# Minibinder Swaps Against a DUF3830 Family Protein

The target is a DUF3830 family protein, and the binder is a 94-residue minibinder.

Target sequence: MVLKPKIIFVFERGGKFEAELLPELAPYTVARILELLPIEAVLYHTRWCGREIYFPVKTERKIPRENQTIQTNTGDVAYWREWEKGEPSETIAVYYGAEIVRDHRGFLPVNVFARVPQSQWKVIEDVGLRVWQHGVERVWVRLEEAS

Starting design, the first parent sequence: MFKEELVEKIEEIAKELGVKKVNVKIPPNIKAYKNKDESKQLTIDELEDFFVDKIEEYIEENFDDDDDEVVVVVPVYDEEEGKAYLVIINFFLN

Here is the predicted structure of the unmutated complex.
């Protein structure tokens, strides 16, 4: 038997996609995010020319740097926080294009902890473009349940 | 039941390994597959060797880590019910 744990993203204005968790590569990130499920949050689009949608989270336990990259690809689901501050801002992001993750301070390494299968990448793009064009909307994230 | 037996087994293993503390969480309602056709699936009897490997791997890679916490996220298969449970384990080494 093979169990491939997935989380499901559902969007207020329609659409959903799943992301396969990466517990072998990012066990700490996966564990801390699973502790937060179900999540309901406000979904934002990055203000600049990135192909990134994101929402804030607040973990009870610190997530270390883990499976990090500054070069994300379509379908990557990643965790970011302010790594050097005591009161960190924390986000989960989903990418619908290849990106170099940075802000005015430099490169922003992110923990990749899940991936959306290629068959569902179009859904990420549709959601991303509409949030960019029409403003924020709610997102729900939950663990994939037995049917 | 299996969840209770699973937690007791993990706590027993943690004690035998001499870890300071262990926390075990099993989220509800994960999808189970019908049969075991993958060698990477774990049963309750396979847990000790698996945890030893993970803790040794951690120690080899993180010998100066302040927290000394080992996190394992793994599905465990109940052969009697034909269900798998996703288990989140935090071993605190010091």
């Amino acid at each position: 038997m093979v169990l491939k744990p997935k989380i499901i993203f559902v969007f207020e204005r329609g659409g959903k996609f799943e992301a396969e968790l990466l517990p072998e590569l990012a066990p700490y990130t996966v564990a801390r995010i699973l502790e937060l499920l179900p999540i309901e949050a406000v979904l934002y689009h990055t203000r600049w020319c990135g192909r990134e949608i994101y929402f804030p989270v607040k973990t009870e336990r610190k997530i270390p740097r883990e499976n990090q990259t500054i070069q994300t690809n379509t379908g990557d689901v990643a965790y970011w926080r302010e790594w050097e501050k005591g009161e960190p801002s924390e986000t989960i992001a989903v990418y619908y294009g290849a990106e170099i993750v940075r802000d005015h301070r430099g490169f922003l390494p992110v923990n990749v902890f899940a991936r959306v299968p290629q068959s569902q990448w179009k859904v990420i793009e549709d959601v991303g473009l509409r949030v960019w064009q029409h403003g924020v909307e709610r997102v729900w994230v939950r663990l994939e349940e037995a049917s | 039941m299996f969840k209770e037996e699973l937690v007791e087994k993990i706590e027993e293993i943690a004690k035998e390994l001499g870890v300071k503390k262990v926390n075990v969480k099993i989220p509800p309602n994960i999808k189970a597959y019908k049969n075991k056709d993958e060698s990477k699936q774990l049963t309750i009897d396979e847990l000790e060797d698996f945890f030893v490997d993970k803790i040794e791997e951690y120690i080899e890679e993180n010998f100066d880590d302040d927290d000394d916490e080992v996190v394992v996220v793994v599905p465990v298969y109940d052969e009697e019910e034909g269900k798998a449970y996703l288990v989140i384990i935090n071993f605190f080494l010091n």

Nothing here was tested in the lab: the structures and every effect on binding come from a model's predictions.

## Strands 3 and 4

Q: V71 sits in the binder's strand 3. What does the swap V71P do to the parent sequence?

A: V71P is predicted to weaken binding, so the parent sequence stands. V71 rests against target Y28; with P71 the model finds no arrangement of the complex it can trust. Proline is rigid and lacks a backbone N–H, so it probably suits a strand poorly.

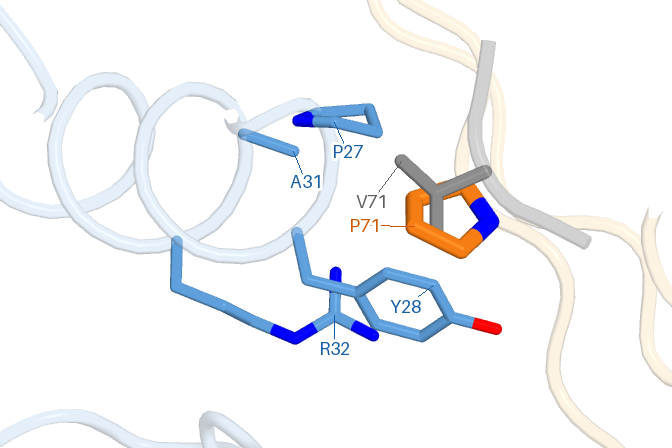
Close-up of V71P, with the old side chain in gray, the new one in orange and target residues P27, Y28, A31 and R32 in blue. The close-ups each come from a single predicted structure, whose polar contacts are dashed; the text goes by what most predictions agree on, which may be fewer bonds.

Q: The next candidate is V71L/F92W, in strands 3 and 4. How does it compare?

A: It is predicted to weaken binding by a large margin, and the parent sequence is kept. V71 touches target Y28 and F92 makes only marginal contact with target R61. Neither new side chain gets a reliable placement. Both swaps add bulk, which may fit badly at one site or both; the pair can't say which.

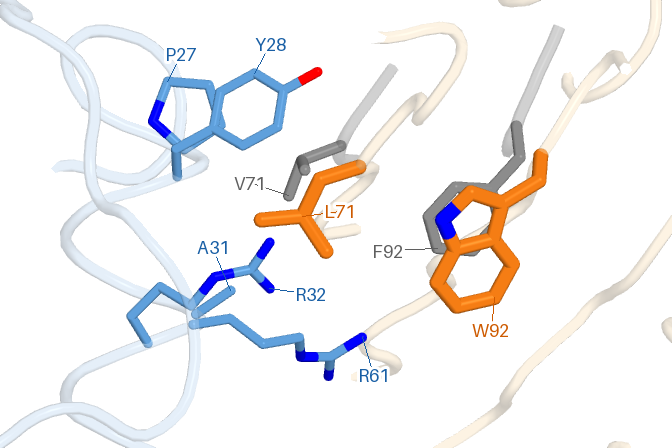
Close-up of V71L/F92W with target residues P27, Y28, A31, R32 and R61.

Q: What if E69Y in strand 3 is joined by A84V in strand 4?

A: Binding is predicted to weaken greatly, and neither swap is kept. E69 has a backbone hydrogen bond to target Y28, and its side chain forms salt bridges with target R32 and R61. A84 lies against target L3. The model can't place the new pair dependably. Tyrosine has no negative charge to offer two arginines, a likely cost, though A84V may share the blame.

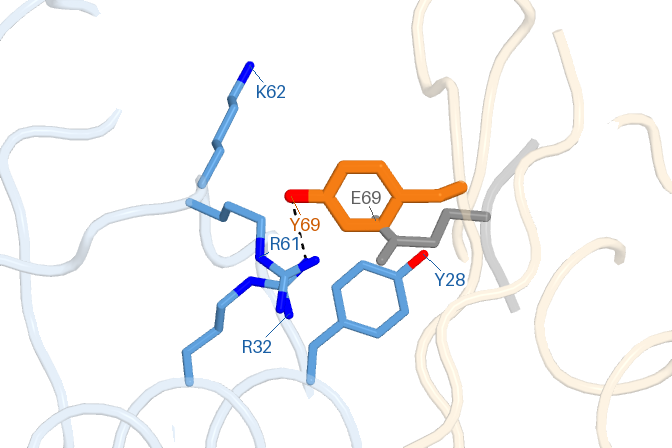
Close-up of E69Y with target residues Y28, R32, R61 and K62.

## The S39–Q41 loop and the end of strand 4

Q: Q41 is in a loop and N90 is in strand 4. What happens with Q41G/N90V?

A: This candidate is predicted to weaken binding, leaving the parent sequence in place. The Q41 side chain hydrogen-bonds to the backbone of target M1 and also touches target V2, while N90 hydrogen-bonds to target R32. No trustworthy pose emerges after the swaps. Both remove a polar side-chain group, which plausibly hurts, but their shares can't be separated.

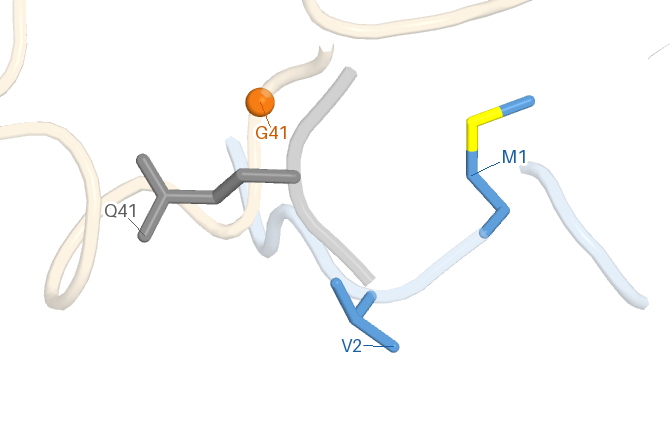
Close-up of Q41G with target residues M1 and V2.

Q: K40E reverses a charge in the same loop. What follows?

A: K40E is predicted to strengthen binding, and it joins the parent sequence. Neither K40 nor E40 holds a lasting contact with the target. Elsewhere, binder P28 now meets target E145, Y33 hydrogen-bonds to target K6 and Y77 reaches target L3, while N29 loses its contact with target E145. These shifts accompany the gain, but no direct contact at position 40 explains it.

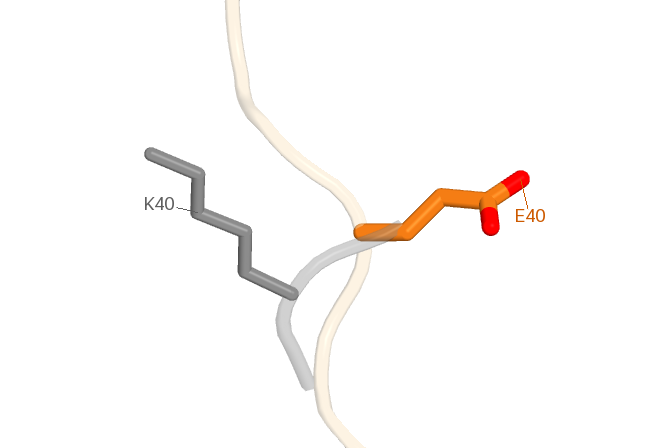
Close-up of K40E, with no target residue near enough to be drawn.

Q: Next door is S39. What does S39N do to the parent sequence, which now carries K40E?

A: S39N is predicted to weaken binding, so S39 stays. Serine and asparagine alike only graze target M1. The losses lie elsewhere: A32 and Y33 are binder residues that give up a contact with target M1 and a hydrogen bond to target E144, respectively, and binder Y77 also leaves M1. Why this swap disturbs them is not clear from the contacts.

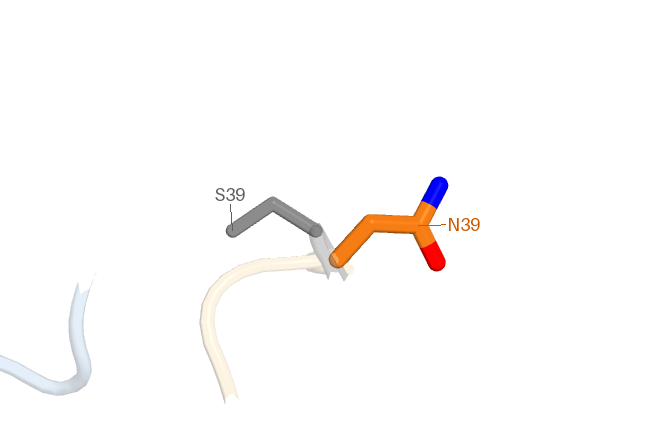
Close-up of S39N, with no target residue near enough to be drawn.

## The middle of strand 3

Q: Does V71P fare differently now that the parent sequence has E40?

A: No: it is predicted to weaken binding, this time greatly, and is not kept. V71 has a backbone hydrogen bond to target Y28, which P71 loses even though it touches both Y28 and target A31. Proline's missing backbone N–H is a likely reason. Binder L86 gains target L143, but I30, V73 and Y77 lose contacts with target P5, P27 and L3.

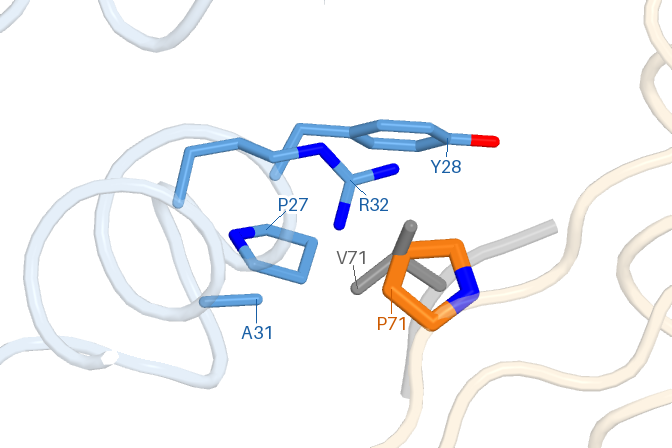
Close-up of V71P with target residues P27, Y28, A31 and R32.

Q: P75 is also in strand 3. What does P75Y do?

A: P75Y is predicted to weaken binding by a wide margin, and P75 remains. The proline sits against target L3; the tyrosine receives no dependable position. A large aromatic ring is probably too bulky where a compact side chain was seated.

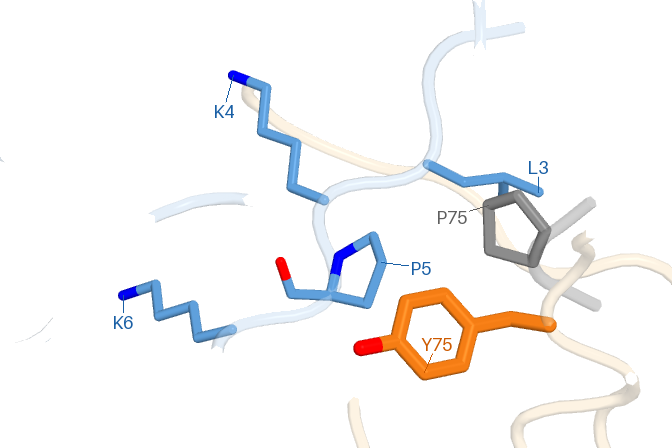
Close-up of P75Y with target residues L3, K4, P5 and K6.

## Two loops and helix 1

Q: P28G and S39N fall in separate loops. What do they do together?

A: P28G/S39N is predicted to strengthen binding greatly, and both swaps enter the parent sequence beside K40E. P28 had touched target E145, where G28 makes only slight contact. N39 now hydrogen-bonds through its side chain to the backbone of target M1 and meets target V2, and binder N29 gains a side-chain hydrogen bond to the backbone of target A146. Binder L86 also gains target L143, although P27 and I30 leave L143 and K31 leaves target E144. Asparagine's longer polar side chain may help here, yet S39N alone was predicted to hurt, and P28G has not been tried alone.

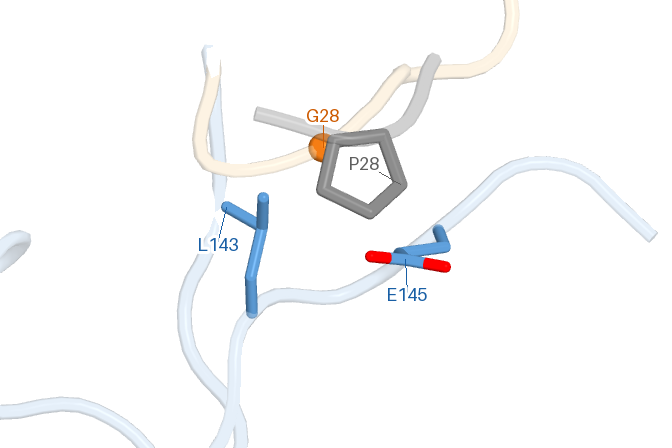
Close-up of P28G with target residues L143 and E145.

Q: E5 is in helix 1. What does the charge reversal E5K change?

A: Binding is predicted to stay about the same, and E5 is retained. Neither side chain holds a steady contact with the target, so the new charge probably has little to act on.

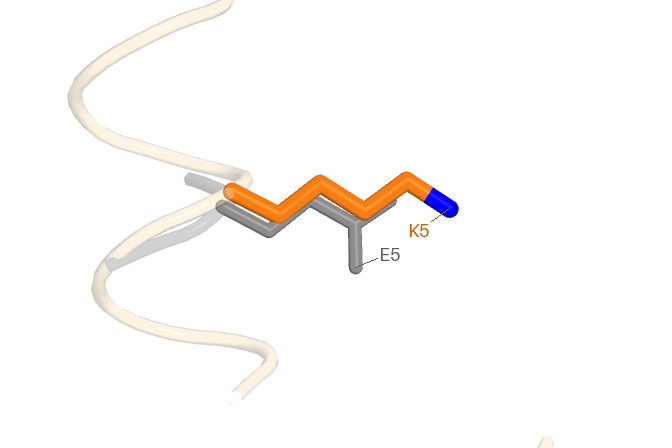
Close-up of E5K, with no target residue near enough to be drawn.

## Strand 3 and nearby loops

Q: What if V71P comes with P27K, a loop swap?

A: P27K/V71P is predicted to weaken binding greatly, and the parent sequence holds. K27's side chain gains hydrogen bonds to the backbones of target L34 and L37, and P71 still touches target Y28. Yet binder K25 loses its salt bridge with target E35, and N29 its side-chain hydrogen bond to target A146. Proline in the strand is a probable contributor, given its earlier results; the effect of P27K is not isolated.

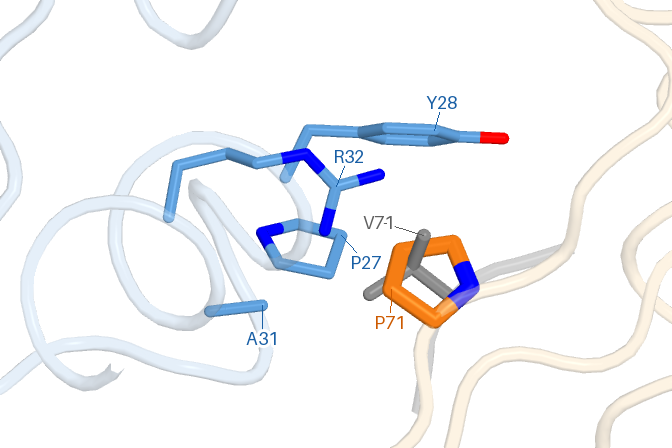
Close-up of V71P with target residues P27, Y28, A31 and R32.

Q: K34I is in a loop and V73I in strand 3. How does the pair do?

A: The pair is predicted to weaken binding, so neither is kept. I34 makes fuller contact with target M1 than K34 did. I73 keeps target V30 and A31 but trades target P23 for P27. Binder K25 again loses its salt bridge with target E35. Isoleucine's extra bulk may suit position 73 less well, but K34I could also be responsible.

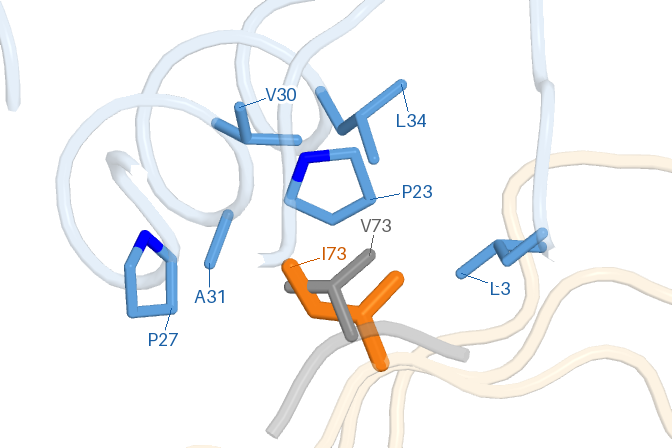
Close-up of V73I with target residues L3, P23, P27, V30, A31 and L34.

Q: What does P75F do alongside K83L in strand 4?

A: P75F/K83L is predicted to weaken binding, and the parent sequence stays. F75 touches target L3, K4 and P5, where P75 met only L3, so more contact doesn't bring a better prediction. Binder N29 loses its side-chain hydrogen bond to target A146, and I30 leaves target P5. The ring's bulk may be the trouble; K83L has no steady target contact, but its effect is not isolated.

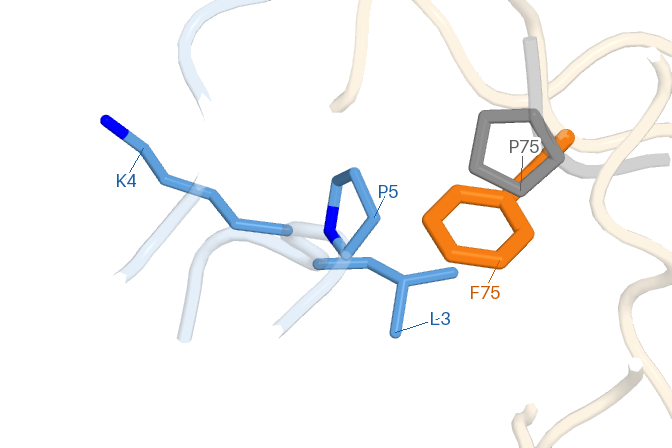
Close-up of P75F with target residues L3, K4 and P5.

Q: And N39H together with P75S?

A: Binding is predicted to be about unchanged, and the parent sequence is kept. H39 loses the hydrogen bond to target M1 and the contact with target V2, and S75 only brushes target L3. Binder K25 also loses its salt bridge with target E35, while E40 sits near the like charge of target E24. The contacts suggest a cost that the prediction doesn't show.

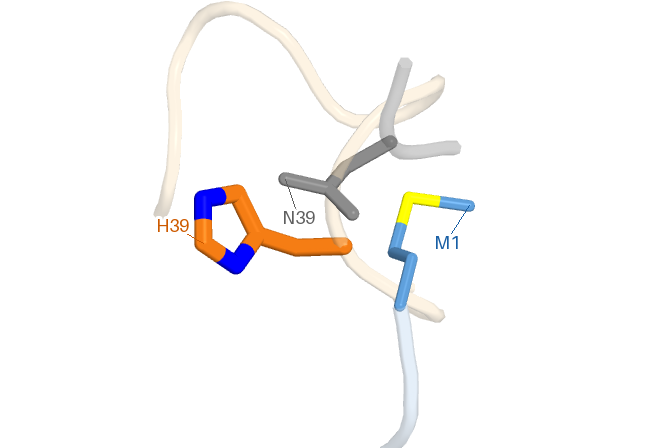
Close-up of N39H with target residue M1, the old binder laid onto the new pose.

## Across strands 2, 3 and 4

Q: I30 is in strand 2 and I88 in strand 4. What does I30Y/I88Y do?

A: It is predicted to weaken binding greatly, and both isoleucines stay. I30 lies against target L3 and P5, and I88 against target A31 and L34. The tyrosines get no reliable placement. Bulky rings with polar hydroxyls probably suit these greasy contacts poorly, though either swap could dominate.

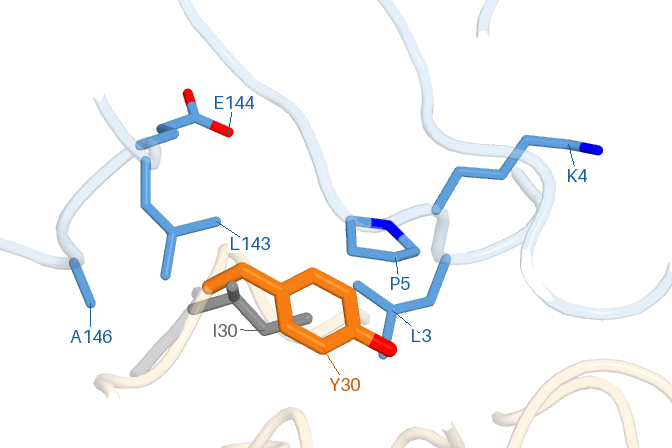
Close-up of I30Y with target residues L3, K4, P5, L143, E144 and A146.

Q: How does N39D/V73N, one loop swap and one in strand 3, behave?

A: This candidate is predicted to weaken binding by a large margin and is not kept. N39 hydrogen-bonds to the backbone of target M1, and V73 nestles against target P23, V30 and A31. Neither replacement is placed with confidence. A polar amide is a likely mismatch for V73's nonpolar surroundings, but N39D may contribute too.

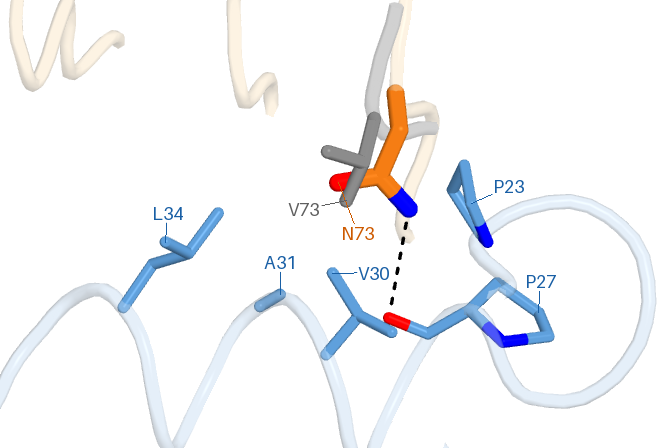
Close-up of V73N with target residues P23, P27, V30, A31 and L34.

Q: What does V71P do alone in the parent sequence carrying P28G/S39N/K40E?

A: It is predicted to weaken binding, and V71 stays. P71 touches target P27 as well as Y28, and binder P27 gains target L143, but K25 loses its salt bridge with target E35. As before, proline's poor fit in a strand is the likely reason.

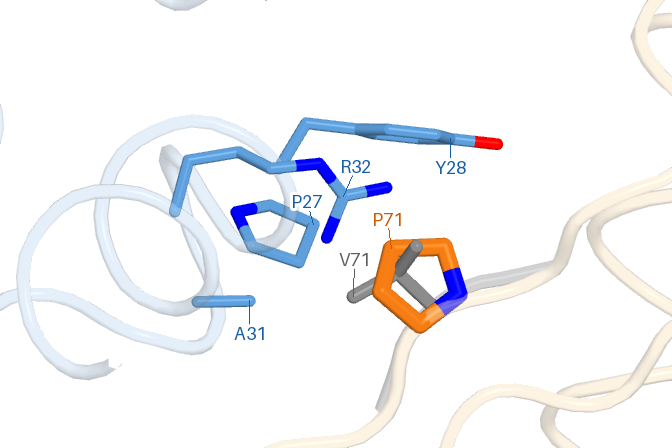
Close-up of V71P with target residues P27, Y28, A31 and R32.

## The best design and what this target wants

The best design is the start plus P28G/S39N/K40E, predicted to bind far more strongly than the start.

Final sequence: MFKEELVEKIEEIAKELGVKKVNVKIPGNIKAYKNKDENEQLTIDELEDFFVDKIEEYIEENFDDDDDEVVVVVPVYDEEEGKAYLVIINFFLN

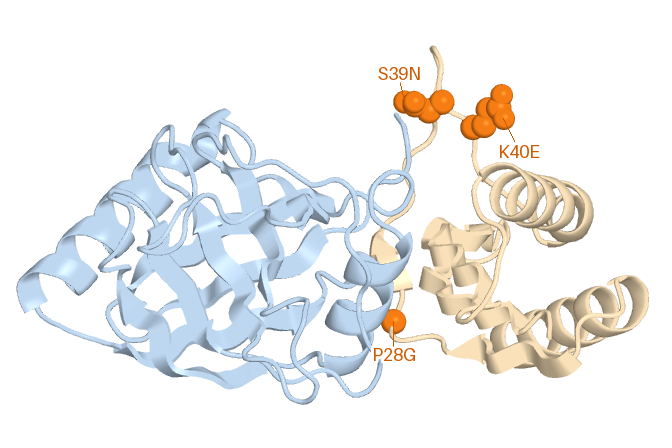
The whole final complex, with the target in pale blue, the binder in pale orange and the side chains that differ from the start as orange spheres.

The predictions favor a nonpolar face in the binder's strands. I30, V73, L86 and I88 meet the target's greasy residues, including P5, A31 and L34, and the paired swaps to tyrosine or asparagine there do badly. V71 should stay: proline is predicted to hurt in every background tried, while leucine was tested only beside F92W. At P75, large rings are best avoided; serine looks tolerable, but only in a pair.

Around this face, charge and polarity matter. E69 pairs with target R32 and R61, K25 with target E35, and N90 hydrogen-bonds to R32. Near target M1, N39 works well together with G28, though not when added alone before it. E40 is favored without a clear contact to explain it. Finally, added contact is no guarantee: F75 and P71 can touch more of the target and still be predicted to bind less well.